# Designing a minibinder against a bacterial four helix bundle protein

The target, a four helix bundle protein from bacteria: MSEVERLLVKSFDFSVRITELIKYLERENKSFPLSGRLLECAAGIGVCMKQAASAGSMSFETNQKALSYASEAEYLLELMEKTEYLTEKQSRPILGDCRGLMSAIAALNIKQKGKD

Starting binder: SVIEELVAGLSPQLLFLVTAHAADEGDRELAEDVFELAKKRAIREGTGDDLEFVFDLFEEWLENPPEENEAFVRKLYASVKSDLGDVREERRAQ

Here is the predicted structure of the unmutated complex.
């Protein structure tokens, strides 16, 4: 399985986790006002990975777009922790997933260009 | 140079995350190359928060190091402490 295909799976799992987080907060009457944007960012990473999988490689532009979505998701998750929509114990693993995606996406671009 | 151009838009924090990712994947050459650029970037333009992130990253990484990479990670962290320690203290007090 290619690195892009692995990233597609990982990014989809992240979107699922964000969706479940939002549903949990709604059940607890703790709806985060920017939940919709957070989900859009998570899905945006996945869409970028799907485009790269279809193309058979990840372009620099698609890579940068995915990193931008991931950075915004990271910011919003940190905001949720600081404003007590999430505890640190809750946010730590989700931020870990987000940062894992960011580093893998960035590394892939560097590895692909370094081989040219 | 080629790697410098590829990473030009990436934050200091992300560069250290790429270092860790590459090391965990077994690509030590990439990890070392990005690590050196990350240190230069952190010295030149890293905020106090960036520098705290770097030290926290390495400390967390060493809590659960990949089995075959512990010595390598400790080598990199020794370099972080040596090269970034004074800058960290200076920018923490800002």
């Amino acid at each position: 399985m290619s690195e892009v295909e692995r990233l597609l799976v990982k990014s989809f799992d992240f979107s699922v986790r964000i969706t479940e987080l939002i549903k949990y907060l709604e059940r607890e009457n703790k709806s985060f006002p920017l939940s919709g944007r957070l989900l859009e960012c998570a899905a945006g990473i996945g869409v970028c990975m799907k485009q790269a999988a279809s193309a058979g490689s990840m372009s620099f532009e698609t890579n940068q777009k995915a990193l931008s979505y991931a950075s915004e998701a990271e910011y919003l998750l940190e905001l949720m922790e600081k404003t007590e929509y999430l505890t640190e114990k809750q946010s730590r693993p989700i931020l870990g997933d987000c940062r894992g995606l960011m580093s893998a996406i960035a590394a892939l671009n560097i590895k692909q260009k370094g081989k040219d | 140079s080629v790697i410098e151009e590829l990473v030009a838009g990436l934050s200091p924090q992300l560069l250290f995350l790429v270092t860790a990712h590459a090391a965990d994947e077994g690509d030590r050459e990439l990890a070392e190359d990005v690590f050196e650029l990350a240190k230069k970037r952190a010295i030149r333009e890293g905020t106090g928060d960036d520098l705290e992130f770097v030290f926290d990253l390495f400390e967390e990484w060493l809590e659960n190091p990949p089995e075959e990479n512990e010595a390598f990670v400790r080598k990199l962290y020794a370099s972080v402490k040596s090269d970034l320690g004074d800058v960290r203290e200076e920018r923490r007090a800002q």

All structures and outcomes here come from computation, not from experiment.

## Helix 2 and the loop before it

Step 1 changes binder glutamine 13 to arginine, in helix 2. Its predicted binding is judged better than that of the starting design. Neither side chain holds a steady contact with the target. Elsewhere, binder Leu6 comes to rest against target Ile110, while binder His21 loses touch with target Ala107. These shifts do not clearly explain the gain. The Arg13 variant becomes the incumbent, the best design so far and the basis for the next edit.

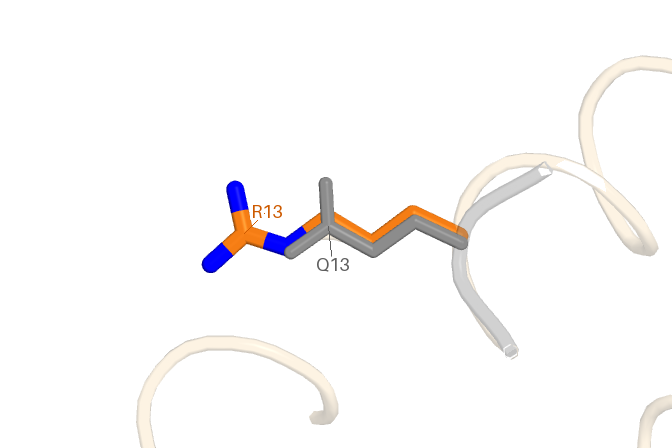
Glutamine 13 to arginine, with the old side chain in gray and the new one in orange; target residues, blue in close-ups, are too distant to be drawn here. Only one of the repeated predictions is pictured each time, with dashes for its possible hydrogen bonds; some don't hold up in repeat predictions, and the text doesn't count them.

Step 2 changes binder leucine 17 to phenylalanine, also in helix 2. This binder is predicted to hold the target far less avidly than the incumbent. Both residues lie against target Arg99, so the contacts alone do not explain the drop. A rigid aromatic ring may fit beside that arginine less well than the smaller leucine. Leu17 stays.

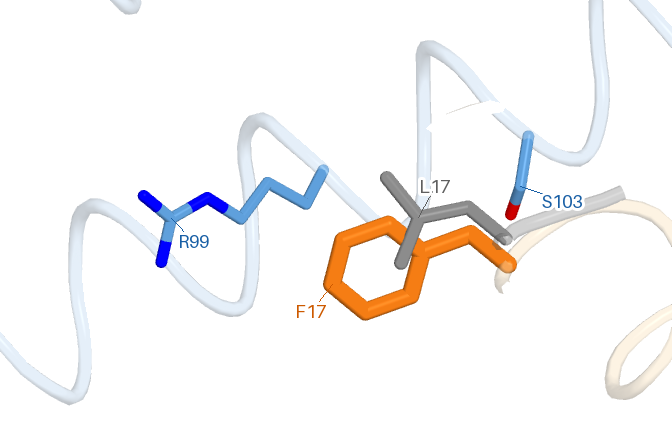
Leucine 17 to phenylalanine, with target Arg99 and Ser103.

Step 3 pairs valine 18 to leucine in binder helix 2 with glutamate 60 to aspartate in helix 4. One would expect this variant to bind much more weakly than the incumbent. Val18 sits against target Ser103 and Ala107, whereas Leu18 meets Ala106 and Ala107. The shorter Asp60 loses the salt bridge that Glu60 makes with target Arg92, and binder Leu30 comes away from target Lys111. This step alone cannot divide the blame, and neither edit is kept.

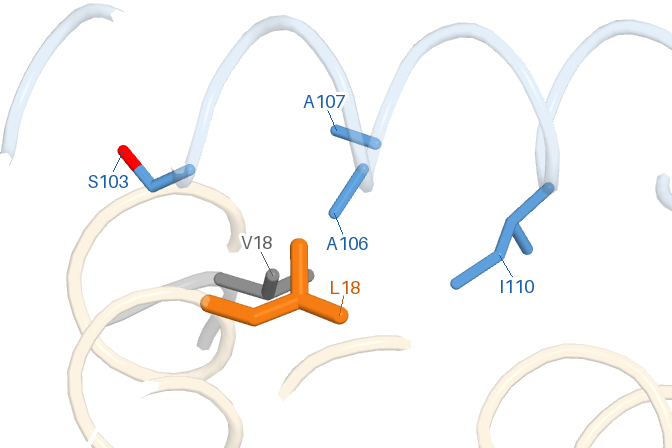
Valine 18 to leucine, with target Ser103, Ala106, Ala107 and Ile110.

Step 4 changes leucine 10 to tyrosine, in the loop between binder helices 1 and 2. Carrying it, the binder forms a stronger predicted interaction than the incumbent does. Leu10 only grazes target Leu67 and Ala106. Tyr10 packs against both and against Ile110, and forms hydrogen bonds to target Asn109 and the backbone of Ala106. Tyrosine probably suits this site because its ring covers a nonpolar patch while its hydroxyl reaches polar partners. Elsewhere, binder Phe53 gains contact with target Arg99, and binder Val18 leaves target Ser103. Tyr10 joins Arg13 in the incumbent.

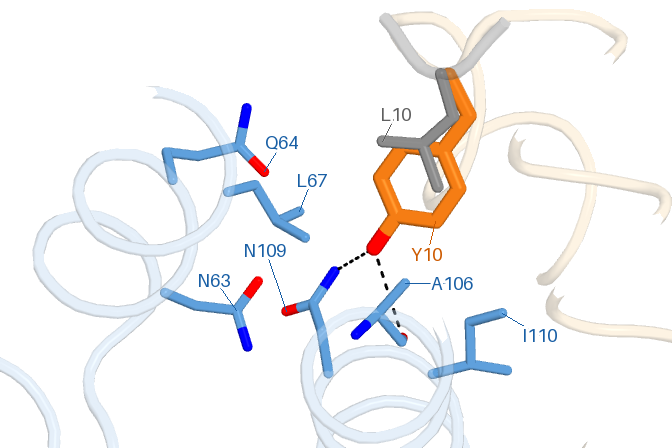
Leucine 10 to tyrosine, with target residues including Leu67, Ala106, Asn109 and Ile110.

Step 5 changes histidine 21 to glutamine, in binder helix 2. This binder is predicted to underperform the incumbent by a wide margin. In the current incumbent, His21 lies over target Ser103, Ala104 and Ala107. Gln21 keeps the first two and adds a hydrogen bond to Ser103, but misses Ala107, and binder Tyr10 loses its bond to the target backbone. The flat histidine ring may cover these small residues better than a flexible chain can. His21 stays.

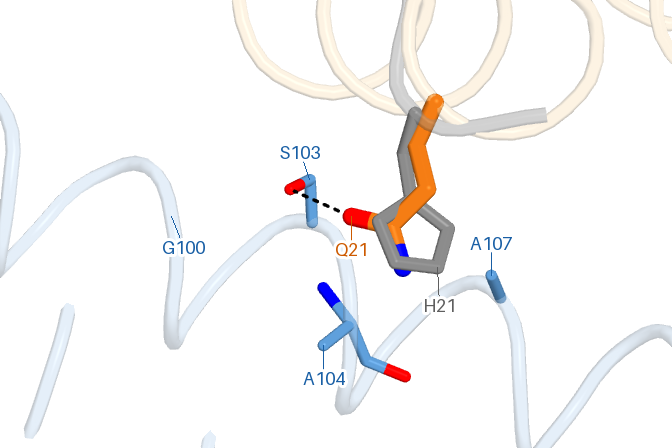
Histidine 21 to glutamine, with target Gly100, Ser103, Ala104 and Ala107.

Step 6 changes binder leucine 17 to tyrosine. With this edit applied, predicted binding is greatly reduced. Tyr17 keeps leucine's contact with target Arg99, reaches Met102, and forms hydrogen bonds to Glu74 and Arg99, while binder Phe53 loses its own contact with that arginine. The added contacts bring no net benefit. Since phenylalanine also fares poorly, the site plausibly accommodates an aromatic ring badly. The edit is dropped.

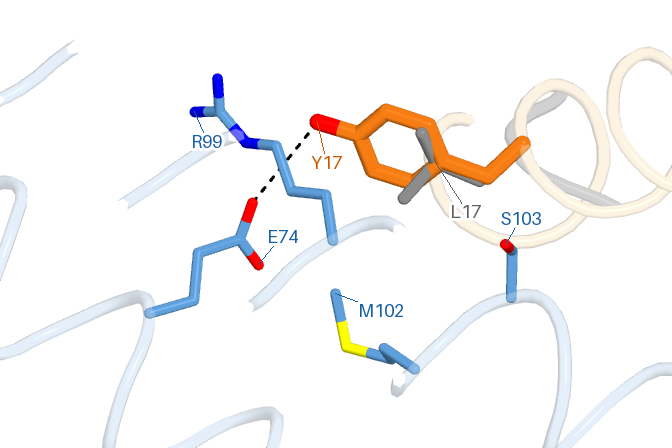
Leucine 17 to tyrosine, with target Glu74, Arg99, Met102 and Ser103.

Step 7 combines two binder edits, tyrosine 10 to leucine and histidine 21 to leucine. Set against the incumbent, the variant's computed binding is judged far worse. Leu10 loses both of tyrosine's hydrogen bonds and only brushes target Gln64, Leu67 and Ala106. Leu21 retains target Ser103 and Ala104 but not Ala107, while binder Val18 regains Ser103. Steps 4 and 5 suggest that both edits could contribute, though their shares are unknown. Neither is carried forward.

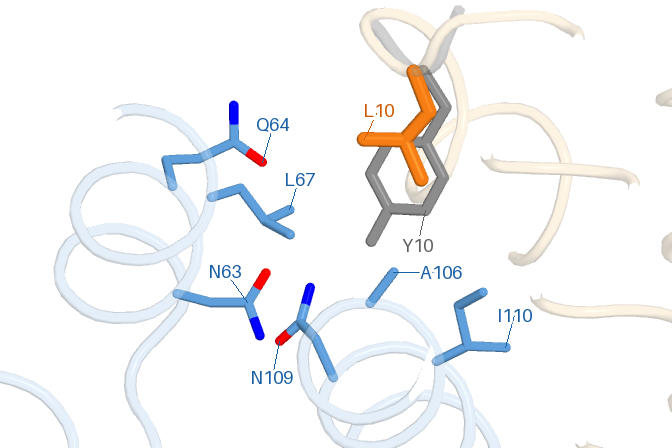
Tyrosine 10 to leucine, with target residues including Gln64, Leu67, Ala106 and Asn109.

## Around target Ile110 and the charged contacts

Step 8 changes isoleucine 3 to leucine in binder helix 1 and leucine 37 to valine in helix 3. By prediction, this binder should hold the target more avidly than the incumbent. Ile3 has no lasting target contact, and Leu3 just skims target Ile110. Position 37 has no steady contact before or after, and binder Tyr10 gives up its hydrogen bond to the backbone of target Ala106. The contacts do not account for the improvement, and neither edit can be credited alone. Both enter the incumbent.

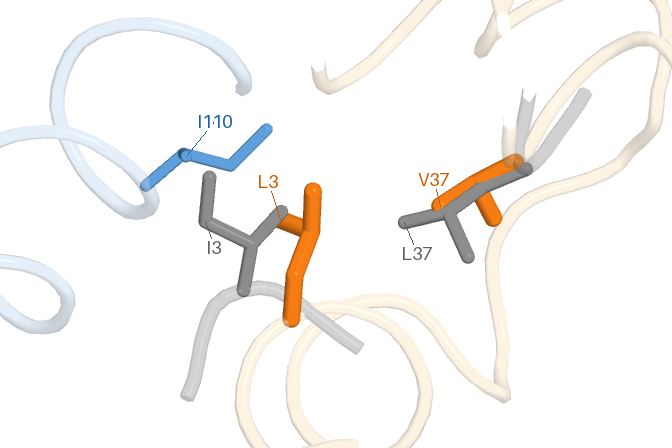
Isoleucine 3 to leucine and leucine 37 to valine, with target Ile110.

Step 9 changes binder tyrosine 10 to alanine. One would expect far weaker binding than with the incumbent. The packing against target Leu67, Ala106 and Ile110 disappears, along with the hydrogen bond to Asn109, presumably because a methyl group is too short to reach them. Binder Leu6 also parts from target Ile110, which suggests that the tyrosine helps to seat its neighbor. Tyr10 stays.

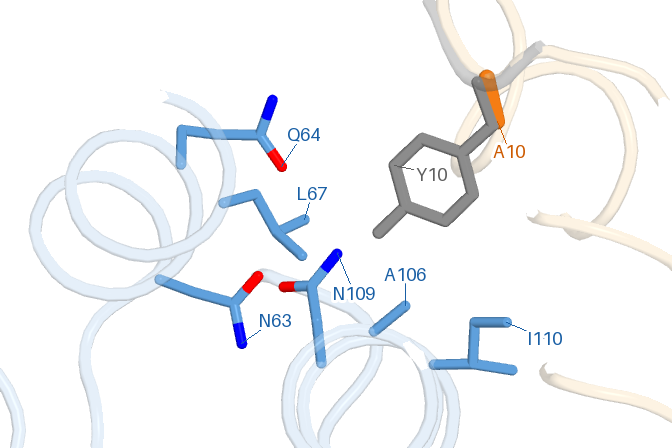
Tyrosine 10 to alanine, with target residues including Leu67, Ala106, Asn109 and Ile110.

Step 10 changes binder glutamate 60 to aspartate, this time alone. Carrying it, the binder forms a modelled interaction that roughly matches the incumbent's. With one methylene fewer, the side chain trades its salt bridge to target Arg92 for a glancing touch, so that bridge appears to contribute little. This points to valine 18 to leucine as the likelier cause of the loss in step 3, although the incumbent has changed since then. Glu60 is retained.

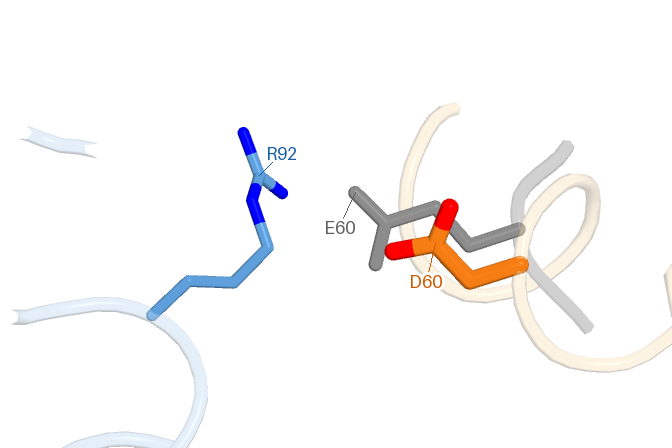
Glutamate 60 to aspartate, with target Arg92.

Step 11 changes leucine 17 to glutamine and glutamate 25 to arginine, both in binder helix 2. The variant is predicted to fall far short of the incumbent. Gln17 still lies against target Arg99, but is polar where leucine is nonpolar. Glu25 forms a salt bridge with target Lys111 while sitting near the like charge of target Glu3. Arg25 pairs with Glu3 instead, but presses against the positive target Arg6, exchanging one likely repulsion for another. Binder Asp27 takes up a bridge to Lys111, and binder Leu6 loses target Ile110. Either edit could be responsible, and both are dropped.

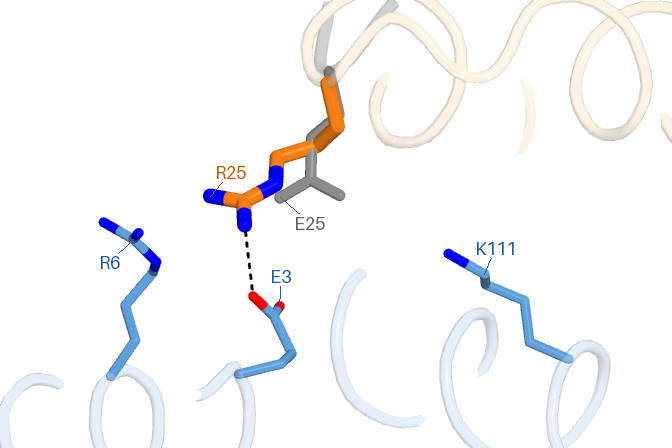
Glutamate 25 to arginine, with target Glu3, Arg6 and Lys111.

Step 12 changes binder tyrosine 10 to isoleucine. With this edit, binding is expected to be sharply reduced. In place of tyrosine's broad packing and its hydrogen bond to target Asn109, Ile10 makes only a faint contact with target Ala106. Binder Leu6 again leaves target Ile110. As with leucine, nonpolar character seems insufficient without the reach of a ring. The incumbent stands.

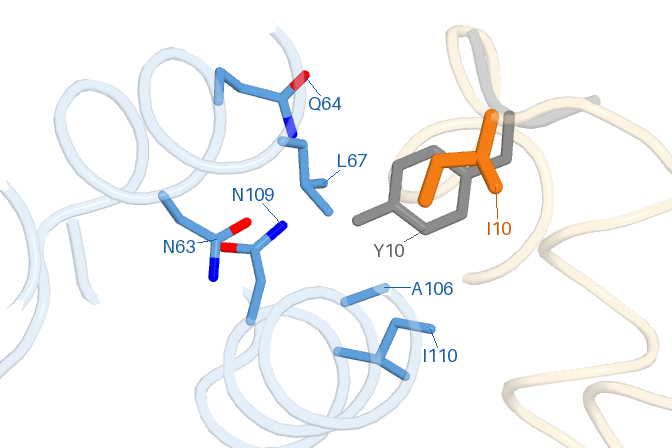
Tyrosine 10 to isoleucine, with target residues including Leu67, Ala106, Asn109 and Ile110.

Step 13 changes binder tyrosine 10 to tryptophan. Its predicted binding is judged worse than the incumbent's, though the loss is smaller than with alanine or isoleucine. Trp10 still covers target Ala106 and Ile110, but lacks the contact with Leu67 and the hydrogen bond to Asn109. Binder Leu6 loses Ile110 here too. An aromatic ring apparently does part of the job, and tyrosine's shape and hydroxyl may supply the rest. Tyr10 is kept.

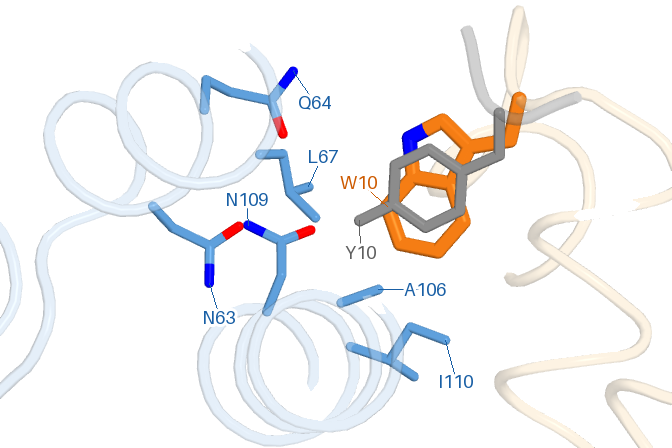
Tyrosine 10 to tryptophan, with target residues including Leu67, Ala106, Asn109 and Ile110.

## The nonpolar faces of helices 1, 2 and 4

Step 14 pairs leucine 6 to phenylalanine in binder helix 1 with phenylalanine 53 to methionine in helix 4. This binder is expected to bind far less avidly than the incumbent. Phe6 keeps leucine's contacts with target Ile110 and Lys113 and adds target Phe60 and Asn109. Met53 fails to hold the contact that Phe53 makes with target Arg99, while binder Arg13 gains a salt bridge to target Glu74. Losing the ring at position 53 may outweigh these gains, or the bulk at position 6 may itself be costly. Neither edit is kept.

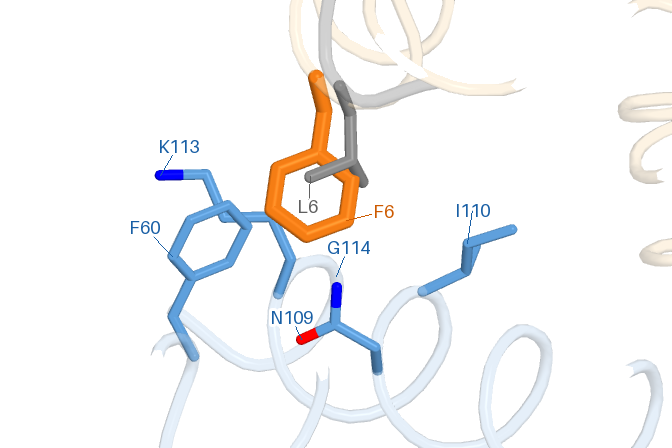
Leucine 6 to phenylalanine, with target Phe60, Asn109, Ile110, Lys113 and Gly114.

Step 15 changes binder leucine 6 to aspartate. One would expect this variant to bind about as tightly as the incumbent. Asp6 stays against target Lys113, without forming a salt bridge, and gives up Ile110. Binder Val2 now packs against that isoleucine, which may make up for the missing leucine. The incumbent keeps Leu6.

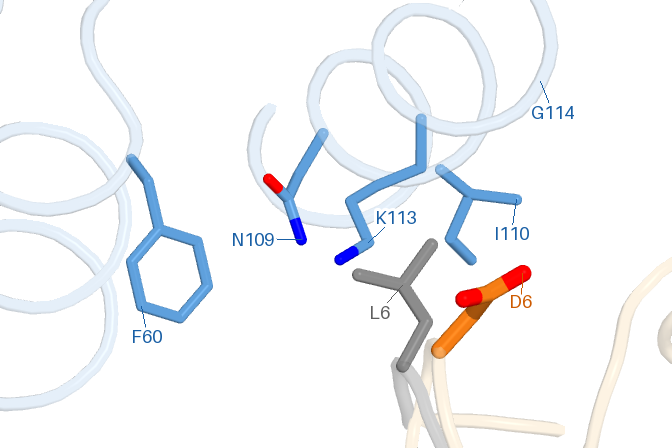
Leucine 6 to aspartate, with target residues including Ile110 and Lys113.

Step 16 changes leucine 14 to glutamate, in binder helix 2. Carrying it, the binder has a far weaker predicted interaction than the incumbent. Leu14 rests on the nonpolar side chains of target Met102 and Ala106. With Glu14, the binder cannot be placed reliably on the target, so its contacts are unknown. A likely cause is the cost of taking a charged group out of water and setting it against a nonpolar surface. Leu14 stays.

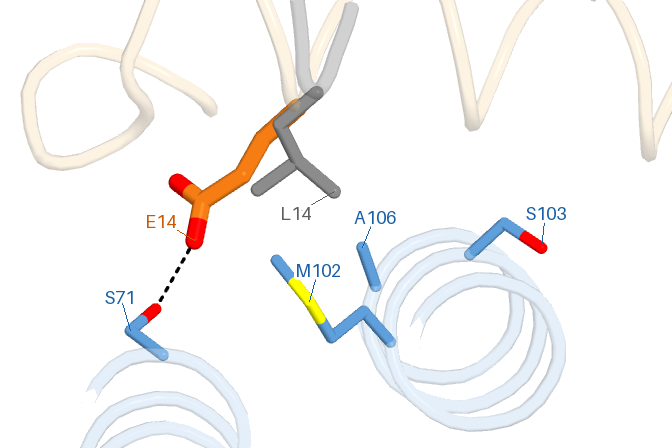
Leucine 14 to glutamate, with target Ser71, Met102, Ser103 and Ala106.

## Around target Lys111 and Arg99

Step 17 changes binder glutamate 25 to glutamine and phenylalanine 53 to valine. The variant is predicted to trail the incumbent by a long way. Neutral Gln25 escapes the like charge of target Glu3 but also forfeits the salt bridge to Lys111. Val53 makes no steady target contact, and binder Leu17 also comes off target Arg99, leaving that arginine without either packing partner. Binder Arg13 again bridges to target Glu74. Both variants lacking Phe53 fare badly, which hints that the ring matters, but each carries a second edit. The incumbent is unchanged.

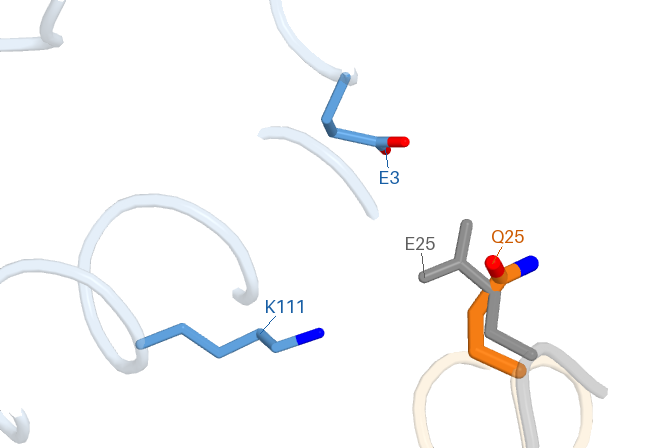
Glutamate 25 to glutamine, with target Glu3 and Lys111.

Step 18 changes aspartate 27 to lysine, in the loop after binder helix 2. With this edit applied, modelled binding is greatly reduced. Asp27 only brushes target Lys111, whereas Lys27 lies against it. Bringing two positive side chains together is a plausible cause of the loss, which comes even though binder Tyr10 recovers its hydrogen bond to the backbone of target Ala106. Asp27 stays.

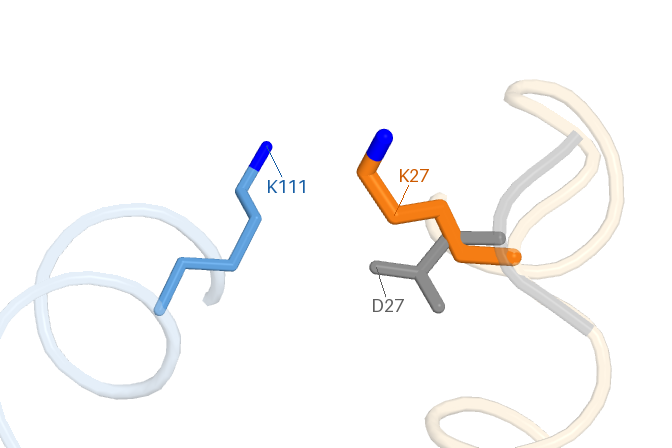
Aspartate 27 to lysine, with target Lys111.

## The whole interface

The best design overall is the incumbent from step 8. It carries isoleucine 3 to leucine, leucine 10 to tyrosine, glutamine 13 to arginine and leucine 37 to valine. Its predicted binding is far better than the starting design's, and its interface is modelled with confidence.

Final binder: SVLEELVAGYSPRLLFLVTAHAADEGDRELAEDVFEVAKKRAIREGTGDDLEFVFDLFEEWLENPPEENEAFVRKLYASVKSDLGDVREERRAQ

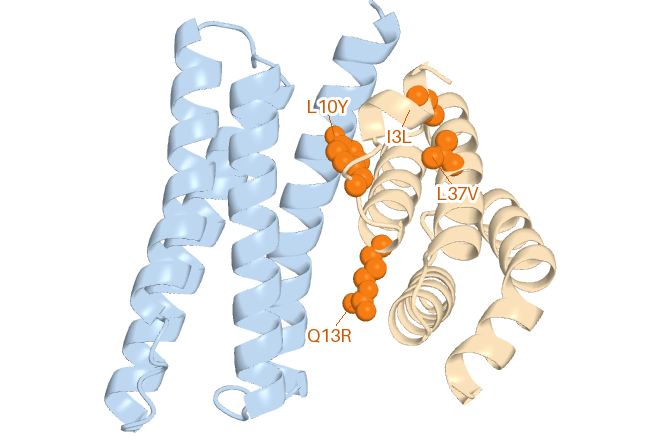
The final complex, with the target in pale blue, the binder in pale orange and the side chains that differ from the start as orange spheres.

The predictions favor a binder that covers the target helix from Arg99 to Lys113 with closely fitting, largely nonpolar side chains. The clearest preference is for tyrosine at binder position 10, spanning target Leu67, Ala106 and Ile110 and bonding to Asn109. Tryptophan is a partial substitute, and smaller aliphatic residues fall short. Along binder helix 2, the predictions favor leucine at 14 against target Met102 and Ala106, leucine at 17 against Arg99, and histidine at 21 over Ser103 and Ala104. Binder Val18, Glu25 and Phe53 also look worth keeping, though that evidence comes from paired edits.

Binder positions 6 and 60 each tolerate aspartate. Arg13, and Leu3 together with Val37, improve the binder's predicted binding for reasons the contacts leave unclear. The predictions argue against a negative charge at binder position 14, an aromatic ring at 17, glutamine at 21, a positive charge at 27 beside target Lys111, and probably extra bulk at 18. Added contacts or hydrogen bonds do not by themselves signal a better design, since several variants gain them and are still predicted to bind far more weakly.